A nanobody against an MmcQ/YjbR family DNA-binding protein: what each substitution does at the interface

The surface covered here is mostly greasy, formed by neighboring strands and the loops beside them, with a few polar backbone positions and a positive charge at its edge. It belongs to an MmcQ/YjbR family DNA-binding protein from Paracoccaceae, and the chain modelled may be only one domain of it. The binder is a single-domain antibody (VHH). Every structure and every binding outcome below is a computer prediction, not a laboratory result, so whether any of these designs really binds is unknown.

Target sequence: MQTTLSDMFARLIDTHCATLPGAVAEQPFGPDTQVWKIGGRMFAAHTRGANGVSVKCADGATAQRLIQTRKAISAPYLKRGGWVMFLWENTRPEELRWRLTDSYMIVRSGLPCERQAELPPPPPIRGRAAGA
Starting nanobody: QVQLVESGGGLVQAEGSLRLSCLVSGDSLFHFPVGWYRQAPGKQREFVARIQSNGRTEYADSVRGRFTISKDNSKKTLYLQMGSLQPEDTAVYYCRLPNMISYWGQGTQVTVSS

In silico complex, binder last:
């Protein structure tokens, strides 16, 4: 069986998201779409056979900037709340991992403080990347 | 919003051919798999065919070799070319993006007479 580019990136996303403390995977829309959640809130979604992953940005302005500079596209079905879709062909694996972690932290930080306290400690903060 | 509009159904004799079309709004045809499902009276919806964003295709065993799925990204249209049609292919046919759409639209009726 030949591994597709989509299958390779889906594995990369799931492997990385599984390392994020307290992250859980669900398929609320059926078996073809993996949704990663923290504290019950979605931070990433990818669909088998698609060519990208949807993640949350800090705000709508950040999402708009990523779309205008063509680093991402508007996330289908998730146009509210600053969501974008990063495409496999346009995003290096290292950046994709960073974007997943960033989305996780954004969504986690938006949880009520009591809910955050119930989660395992967040991952260590790496040095800031240029263009944060 | 993603919108899917099916067309091209009708009445056809057994062993005949029919081509279904599905207009897919926005850029979803470029980035997501899209496929055809069908539902015969009194039965559950079943998978028919799917085309991935990269163009790879998958078919249900019951239609393999008789049906061909394709897309035209410039026209934002998904196609299902159905050949060697049999009465068992009678159903309402739906095009669909997987999972993020809770609604199945109206579909397009295909009726194959003996």
């Amino acid at each position: 069986m030949q591994t597709t580019l989509s299958d390779m990136f889906a594995r990369l996303i799931d492997t990385h998201c599984a390392t994020l403390p307290g992250a859980v995977a669900e398929q609320p829309f059926g078996p073809d779409t993996q949704v990663w959640k923290i504290g019950g809130r979605m931070f990433a979604a990818h669909t088998r056979g698609a060519n990208g992953v949807s993640v949350k940005c800090a705000d709508g302005a950040t999402a708009q900037r990523l779309i205008q500079t063509r680093k991402a596209i508007s996330a289908p079905y998730l146009k509210r709340g600053g969501w974008v879709m990063f495409l496999w062909e346009n995003t290096r694996p290292e950046e994709l991992r960073w974007r997943l972690t960033d989305s996780y932290m954004i969504v986690r930080s938006g949880l009520p403080c009591e809910r955050q306290a119930e989660l395992p400690p967040p991952p260590p903060i790496r040095g800031r990347a240029a263009g944060a | 919003q993603v919108q899917l509009v099916e067309s091209g159904g009708g009445l056809v004799q057994a062993e005949g051919s029919l081509r279904l079309s599905c207009l897919v709004s926005g850029d979803s045809l470029f980035h997501f798999p899209v496929g055809w499902y069908r539902q015969a009276p009194g039965k559950q919806r079943e998978f028919v065919a799917r085309i991935q964003s990269n163009g790879r295709t998958e078919y249900a065993d019951s239609v393999r070799g008789r049906f061909t799925i394709s897309k035209d990204n410039s026209k934002k249209t998904l196609y299902l070319q159905m050949g060697s049609l049999q009465p068992e292919d009678t159903a309402v046919y739906y095009c669909r993006l997987p999972n993020m759409i809770s609604y199945w639209g109206q579909g397009t009726q295909v009726t194959v007479s003996s």

Numbering simply counts along each chain as shown, not by an antibody scheme. In the starting model, CDR1 does much of the work. The binder's His31 hydrogen-bonds to target Asn51 and packs against target Ile73 and Leu87, while its Phe32 and Pro33 sit over target Thr47 and Ala50. In CDR2, binder Ser53 pairs with target Gly49, Gln52 lies against the same glycine, and Glu58 forms a salt bridge with target Arg48. In CDR3, binder Met100 rests on target Phe29, Ala45 and Leu78. Each variant below carries its substitutions on the running best at that point.

1. Met100Leu, in CDR3, is predicted to leave complex formation unaffected, and the starting design stays the running best. Met100 sits against target Phe29, Ala45 and Leu78, and Leu100 touches the same three residues. Both side chains are uncharged and hydrophobic, which probably explains why the exchange costs nothing on this greasy patch.

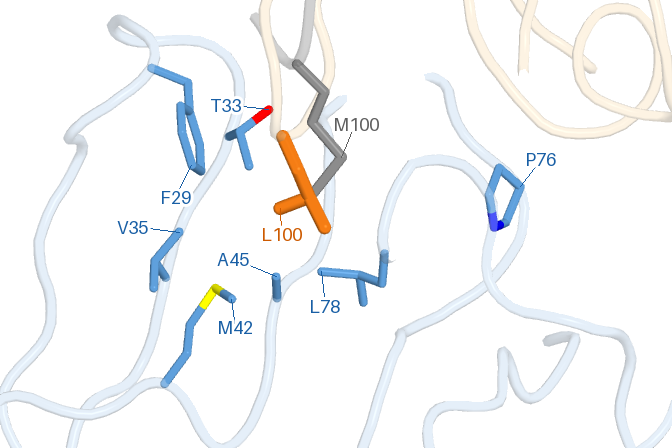
Met100Leu in close-up, with the old side chain in gray, the new one in orange and target residues, including Phe29, Ala45 and Leu78, in blue. The close-ups each come from a single predicted structure, whose polar contacts are dashed; the discussion ignores those that don't recur across predictions.

2. In the Pro33Lys variant, a CDR1 change, the interaction with the target is predicted to be weakened, so proline stays. Pro33 packs against target Thr47, Gly49 and Ala50. The model cannot place Lys33 reliably, so its new contacts are unknown. A plausible reason for the loss is that a long, charged side chain suits this small, largely nonpolar spot poorly, all the more with target Arg48 close by.

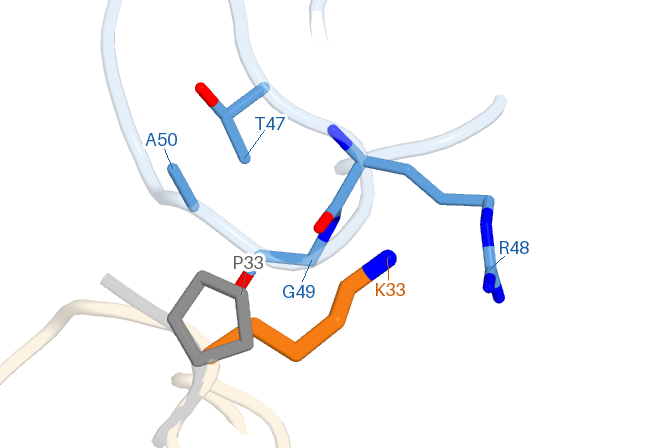
Pro33Lys, laid onto the pose of the earlier design, near target Thr47, Arg48, Gly49 and Ala50.

3. The Phe30Ile variant, also in CDR1, is predicted to bind the target more avidly than the running best, and it becomes the new one. Residue 30 lies at the rim, making only marginal contact with target Asn51 both before and after. Elsewhere, the backbone of binder Asn99 gains a hydrogen bond to target Thr33, while the Glu58 salt bridge to target Arg48 and the packing of binder Leu97 on target Tyr77 disappear. These mixed changes do not explain the gain.

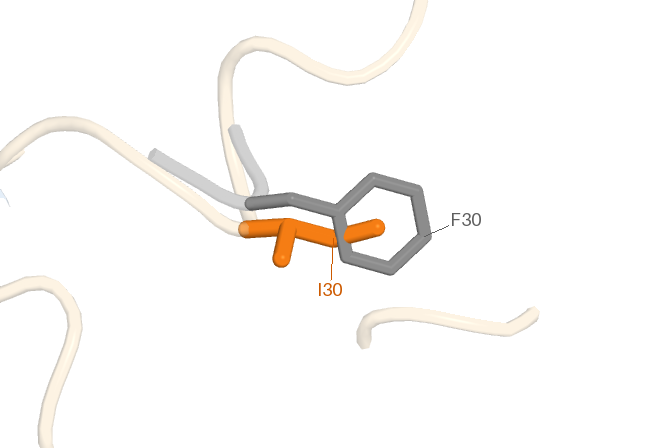
Phe30Ile in close-up, with no target residue close enough to be drawn.

4. The Phe32Leu variant is expected to bind far less strongly than the running best, and it is dropped. Phe32, in CDR1, packs against target Thr47, Ala50, Tyr77 and Met85. Leu32 has no dependable position in the model. Leucine is hydrophobic too, so greasiness alone does not seem to be enough here; the larger aromatic ring probably fills the site better.

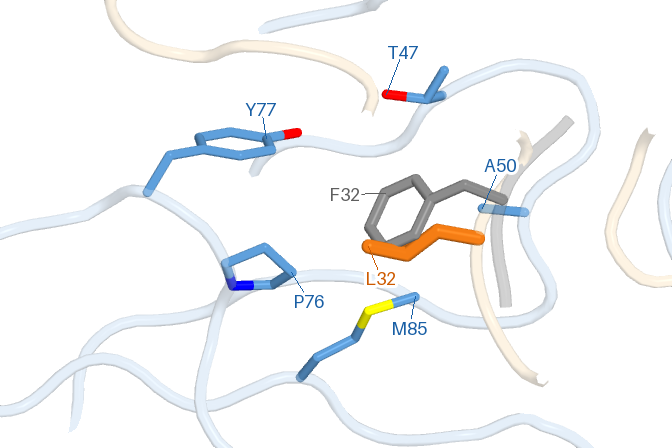
Phe32Leu in close-up, beside target Thr47, Ala50, Pro76, Tyr77 and Met85.

5. For the Ser53Ala variant in CDR2, predicted target affinity is similar to that of the running best, which remains in place. Ser53 pairs backbone to backbone with target Gly49, adds a side-chain hydrogen bond to that glycine's backbone, and packs on target Ala50 and Asn51. Ala53 loses only the side-chain bond. The backbone pairing and the close packing probably carry most of this residue's contribution.

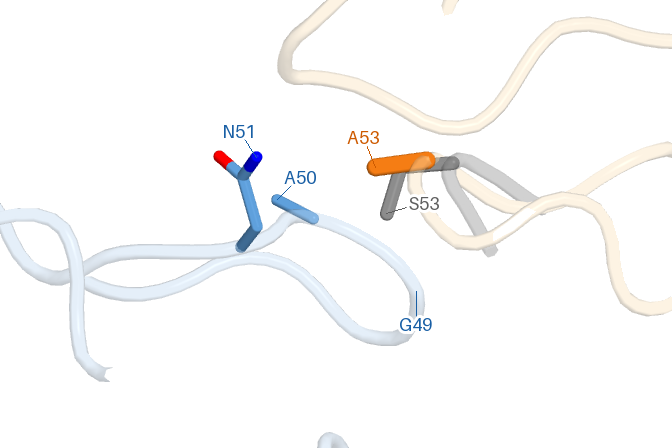
Ser53Ala in close-up, at target Gly49, Ala50 and Asn51.

6. Asn99Met, in CDR3, is predicted to favor complex formation, and it is carried forward. The backbone hydrogen bond from position 99 to target Thr33 is kept, since it does not depend on the side chain. What is new is that Met99 reaches target Pro76 and Tyr77, which Asn99 did not, and the neighboring binder Ile101 now packs on target Phe29. Trading a polar side chain for a hydrophobic one next to these residues is a likely source of the gain.

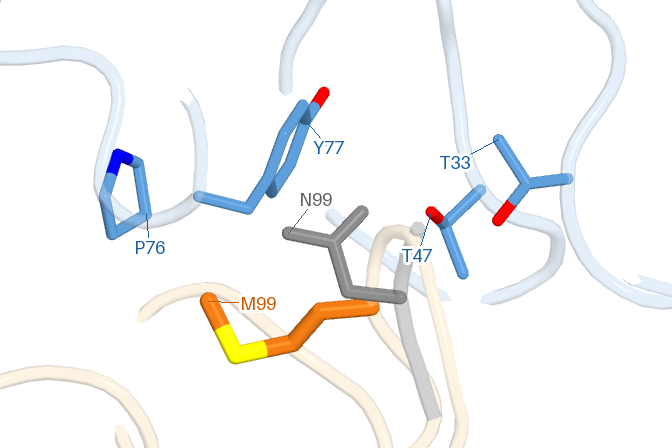
Asn99Met in close-up, near target Thr33, Thr47, Pro76 and Tyr77.

7. In the Gln52Tyr variant, a CDR2 change, the interaction with the target is predicted to be greatly weakened, and glutamine is retained. Gln52 packs on target Gly49, and Tyr52 still does. The listed contacts therefore do not account for the drop. Tyrosine is bulkier than glutamine, which may matter in such a close-packed place, but the model does not show this directly.

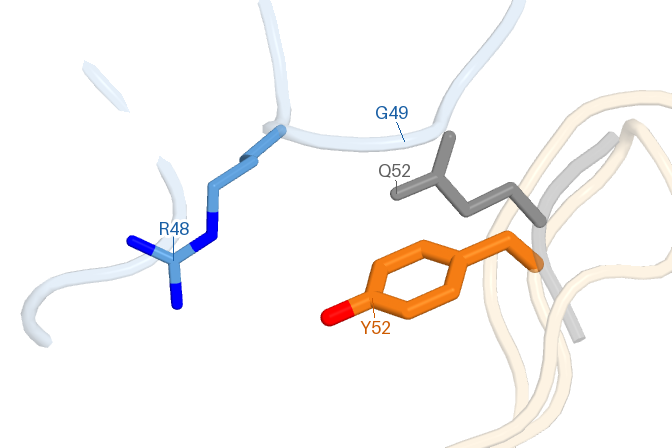
Gln52Tyr in close-up, beside target Arg48 and Gly49.

8. The Phe32Leu + Gln52Tyr variant is predicted to bind the target far less avidly than the running best, which is unchanged. Phe32 covers target Thr47, Ala50, Pro76, Tyr77 and Met85, and Gln52 sits on target Gly49. Neither replacement is placed with any certainty. Each substitution is also predicted to be strongly harmful by itself, Phe32Leu on an earlier background, so the pair shows no sign of one compensating for the other.

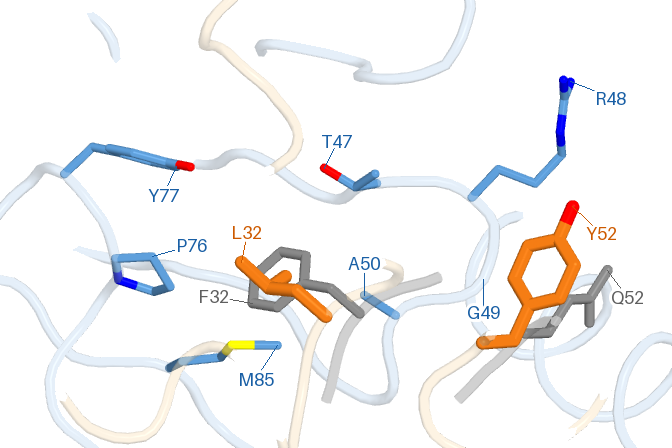
Phe32Leu and Gln52Tyr in close-up, with target Thr47, Gly49, Ala50, Tyr77 and Met85 among the residues drawn.

9. The Glu58Asp + Ser102Leu variant is predicted to bind less strongly than the running best, and neither change is kept. Glu58, in CDR2, forms a salt bridge with target Arg48, which the shorter Asp58 does not hold. Residue 102, in CDR3, has no lasting contact with the target before or after. The whole binder also shifts: binder Arg96 loses its salt bridge with target Asp32, and Met99 gives up its backbone hydrogen bond to target Thr33 for packing on target Phe29 and Thr33. The lost charge pairs may contribute, but the two substitutions cannot be separated.

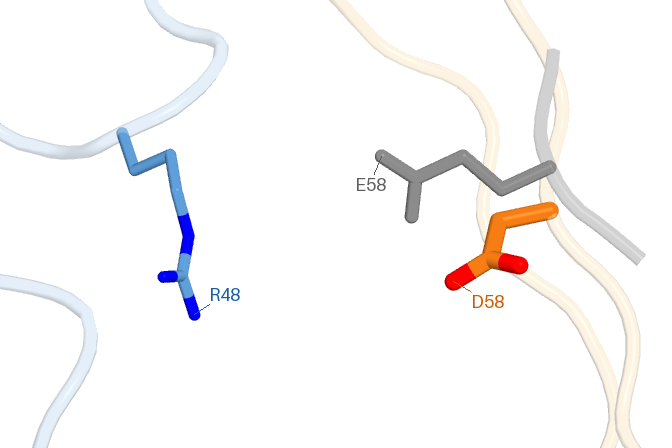
Glu58Asp in close-up, with target Arg48.

10. For the Met100Leu + Ile101Glu variant, predicted target affinity is higher than that of the running best, and both CDR3 changes are carried forward. Met100 packs on target Phe29, Met42, Tyr77 and Leu78; Leu100 keeps all but Leu78. Ile101 rests on target Phe29, as does Glu101. Nothing in these contacts explains the improvement. Met100Leu alone is neutral on the starting design, which hints at a role for Glu101, but Ile101Glu is never tested alone.

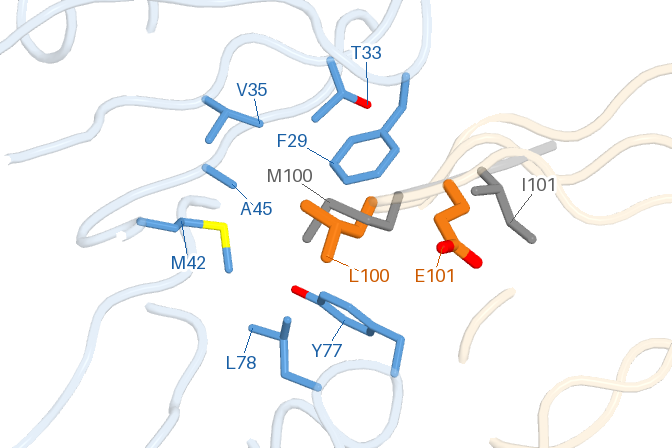
Met100Leu and Ile101Glu in close-up, around target Phe29, Met42, Tyr77 and Leu78.

11. His31Leu, in CDR1, is predicted to disfavor complex formation strongly, and histidine stays. His31 pairs with target Asn51 backbone to backbone, makes a further hydrogen bond to it, and packs on target Ile73 and Leu87. Leu31 cannot be positioned with confidence. Its side chain can still be greasy but cannot hydrogen-bond, so the missing polar contact with Asn51 is a reasonable suspect.

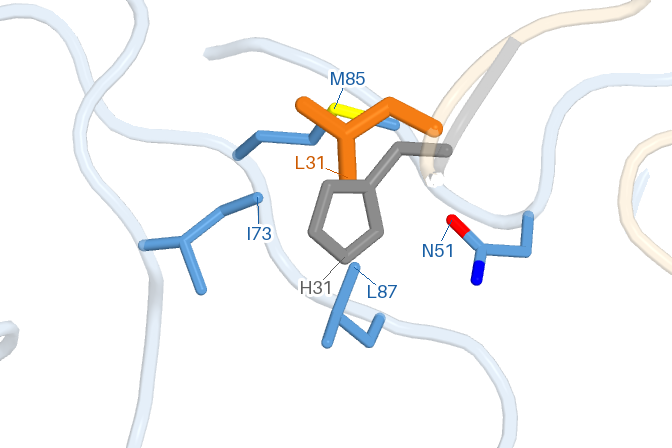
His31Leu, laid onto the pose of the earlier design, near target Asn51, Ile73, Met85 and Leu87.

12. In the His31Leu + Arg56Asn variant, the interaction with the target is predicted to be greatly weakened, and the running best holds. His31 has the same contacts with target Asn51, Ile73 and Leu87 as before, while Arg56, in CDR2, only grazes target Gln2 and Thr3. The model settles neither new side chain. His31Leu is predicted to be about as damaging without a partner, so it may account for the result; the effect of Arg56Asn remains unknown.

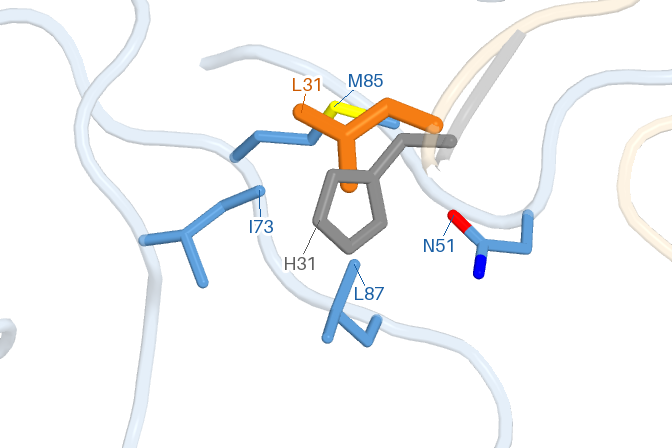
His31Leu from the double variant, laid onto the pose of the earlier design, with target Asn51, Ile73, Met85 and Leu87.

13. The Gln52Tyr + Met99Asp variant is predicted to bind the target far less avidly than the running best, so both original residues stay. Gln52 packs on target Gly49. Met99 packs on target Tyr77, and its backbone hydrogen-bonds to target Thr33 and Thr47. Both replacements are left without a trustworthy position. Gln52Tyr is predicted to be strongly unfavorable alone on an earlier background, so the share owed to Met99Asp is unclear, though a charged aspartate cannot replace methionine's hydrophobic packing.

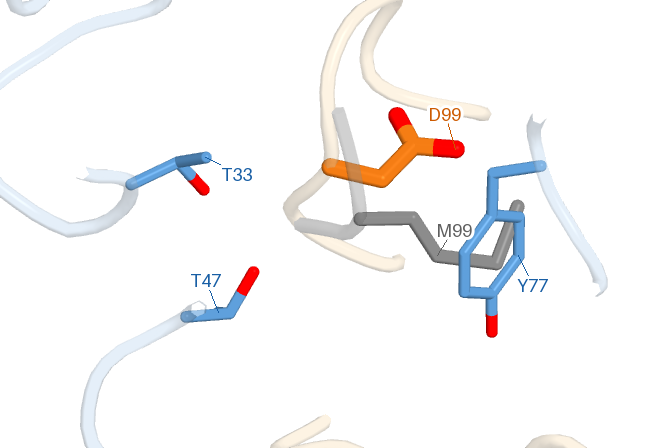
Met99Asp in close-up, near target Thr33, Thr47 and Tyr77.

14. The Ser53Ile variant, in CDR2, is expected to bind far less strongly than the running best, and serine is kept. Ser53 has both its hydrogen bonds to target Gly49 and its packing on Ala50 and Asn51; Ile53 keeps only the packing on Asn51. Around it, binder Pro33 comes away from target Thr47 and Ala50, and binder Gln52 from Gly49, while binder Tyr103 gains packing on target Tyr77. Since the small Ala53 is tolerated, the bulk of isoleucine is the likelier problem than the missing hydroxyl.

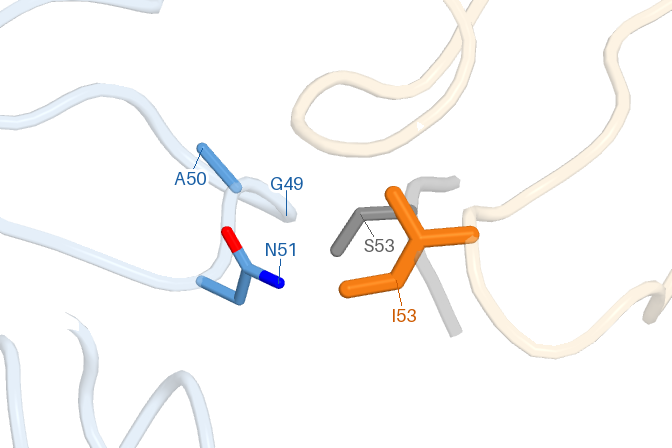
Ser53Ile in close-up, at target Gly49, Ala50 and Asn51.

15. For the Phe32Leu variant, now on the improved CDR3 background, predicted target affinity is far lower than that of the running best, which stands. Phe32 still packs on target Thr47, Ala50, Tyr77 and Met85, and Leu32 again has no dependable placement. The better CDR3 does not make up for losing the aromatic ring, which fits the idea that this site needs its size and shape.

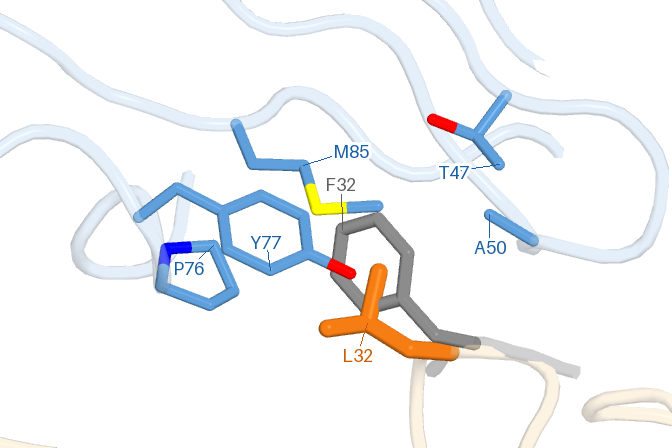
Phe32Leu on the later background, beside target Thr47, Ala50, Pro76, Tyr77 and Met85.

16. Ser53Glu + Arg56Leu, both in CDR2, is predicted to disfavor complex formation strongly, and neither is carried forward. Ser53 makes its hydrogen bonds to target Gly49 and packs on Ala50 and Asn51; Arg56 only brushes target Gln2 and Thr3. Neither new side chain is reliably located. A larger, charged residue at the tight position 53 is the more plausible cause, but the two substitutions are not tested apart.

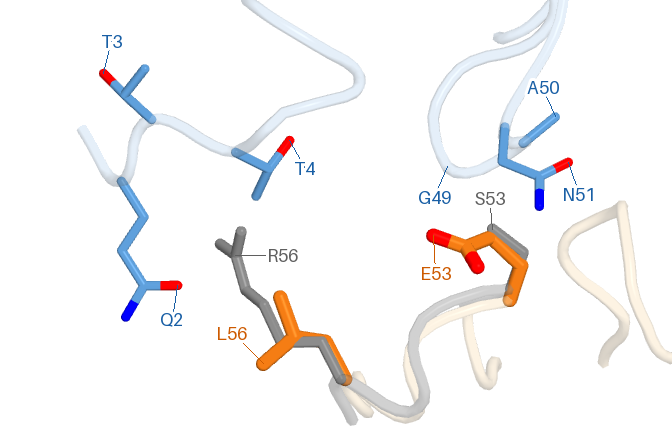
Ser53Glu and Arg56Leu in close-up, with target Gln2, Thr3, Thr4, Gly49, Ala50 and Asn51.

The overall best is therefore the variant from paragraph 10, which carries Phe30Ile + Asn99Met + Met100Leu + Ile101Glu relative to the start. It is predicted to bind far better than the starting design, and the model is moderately confident in its interface.

Final nanobody: QVQLVESGGGLVQAEGSLRLSCLVSGDSLIHFPVGWYRQAPGKQREFVARIQSNGRTEYADSVRGRFTISKDNSKKTLYLQMGSLQPEDTAVYYCRLPMLESYWGQGTQVTVSS

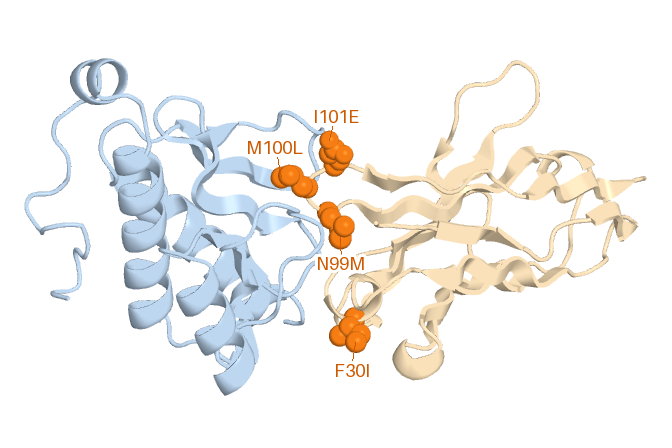
The whole final complex, with the target in pale blue, the binder in pale orange and the side chains that differ from the start as orange spheres.

What this target wants from a binder, as far as the predictions go, is a firmly held CDR1 and CDR2 with a more hydrophobic residue at position 99 in CDR3. At binder position 31 they favor histidine, which can both hydrogen-bond to target Asn51 and pack beside it; leucine does badly there. Position 32 calls for phenylalanine over target Thr47, Ala50, Tyr77 and Met85, since leucine does badly on two backgrounds. Position 33 favors compact proline over charged lysine.

Position 53 wants a small residue against target Gly49: serine and alanine come out alike, isoleucine does badly, and glutamate does badly in company with another change. Glutamine is favored over tyrosine at position 52, for reasons the contacts do not reveal.

In CDR3, methionine at 99 is favored over asparagine, probably through added packing near target Tyr77, while aspartate there is doubtful. Position 100 accepts methionine or leucine. Glutamate at 101 is favored in company with Leu100 and is untested without it, and isoleucine at 30 helps without a visible cause. The salt bridge from binder Arg96 to target Asp32 looks worth keeping, though no substitution tests it directly. The roles of positions 56, 58 and 102 stay open, because each is changed only alongside another residue.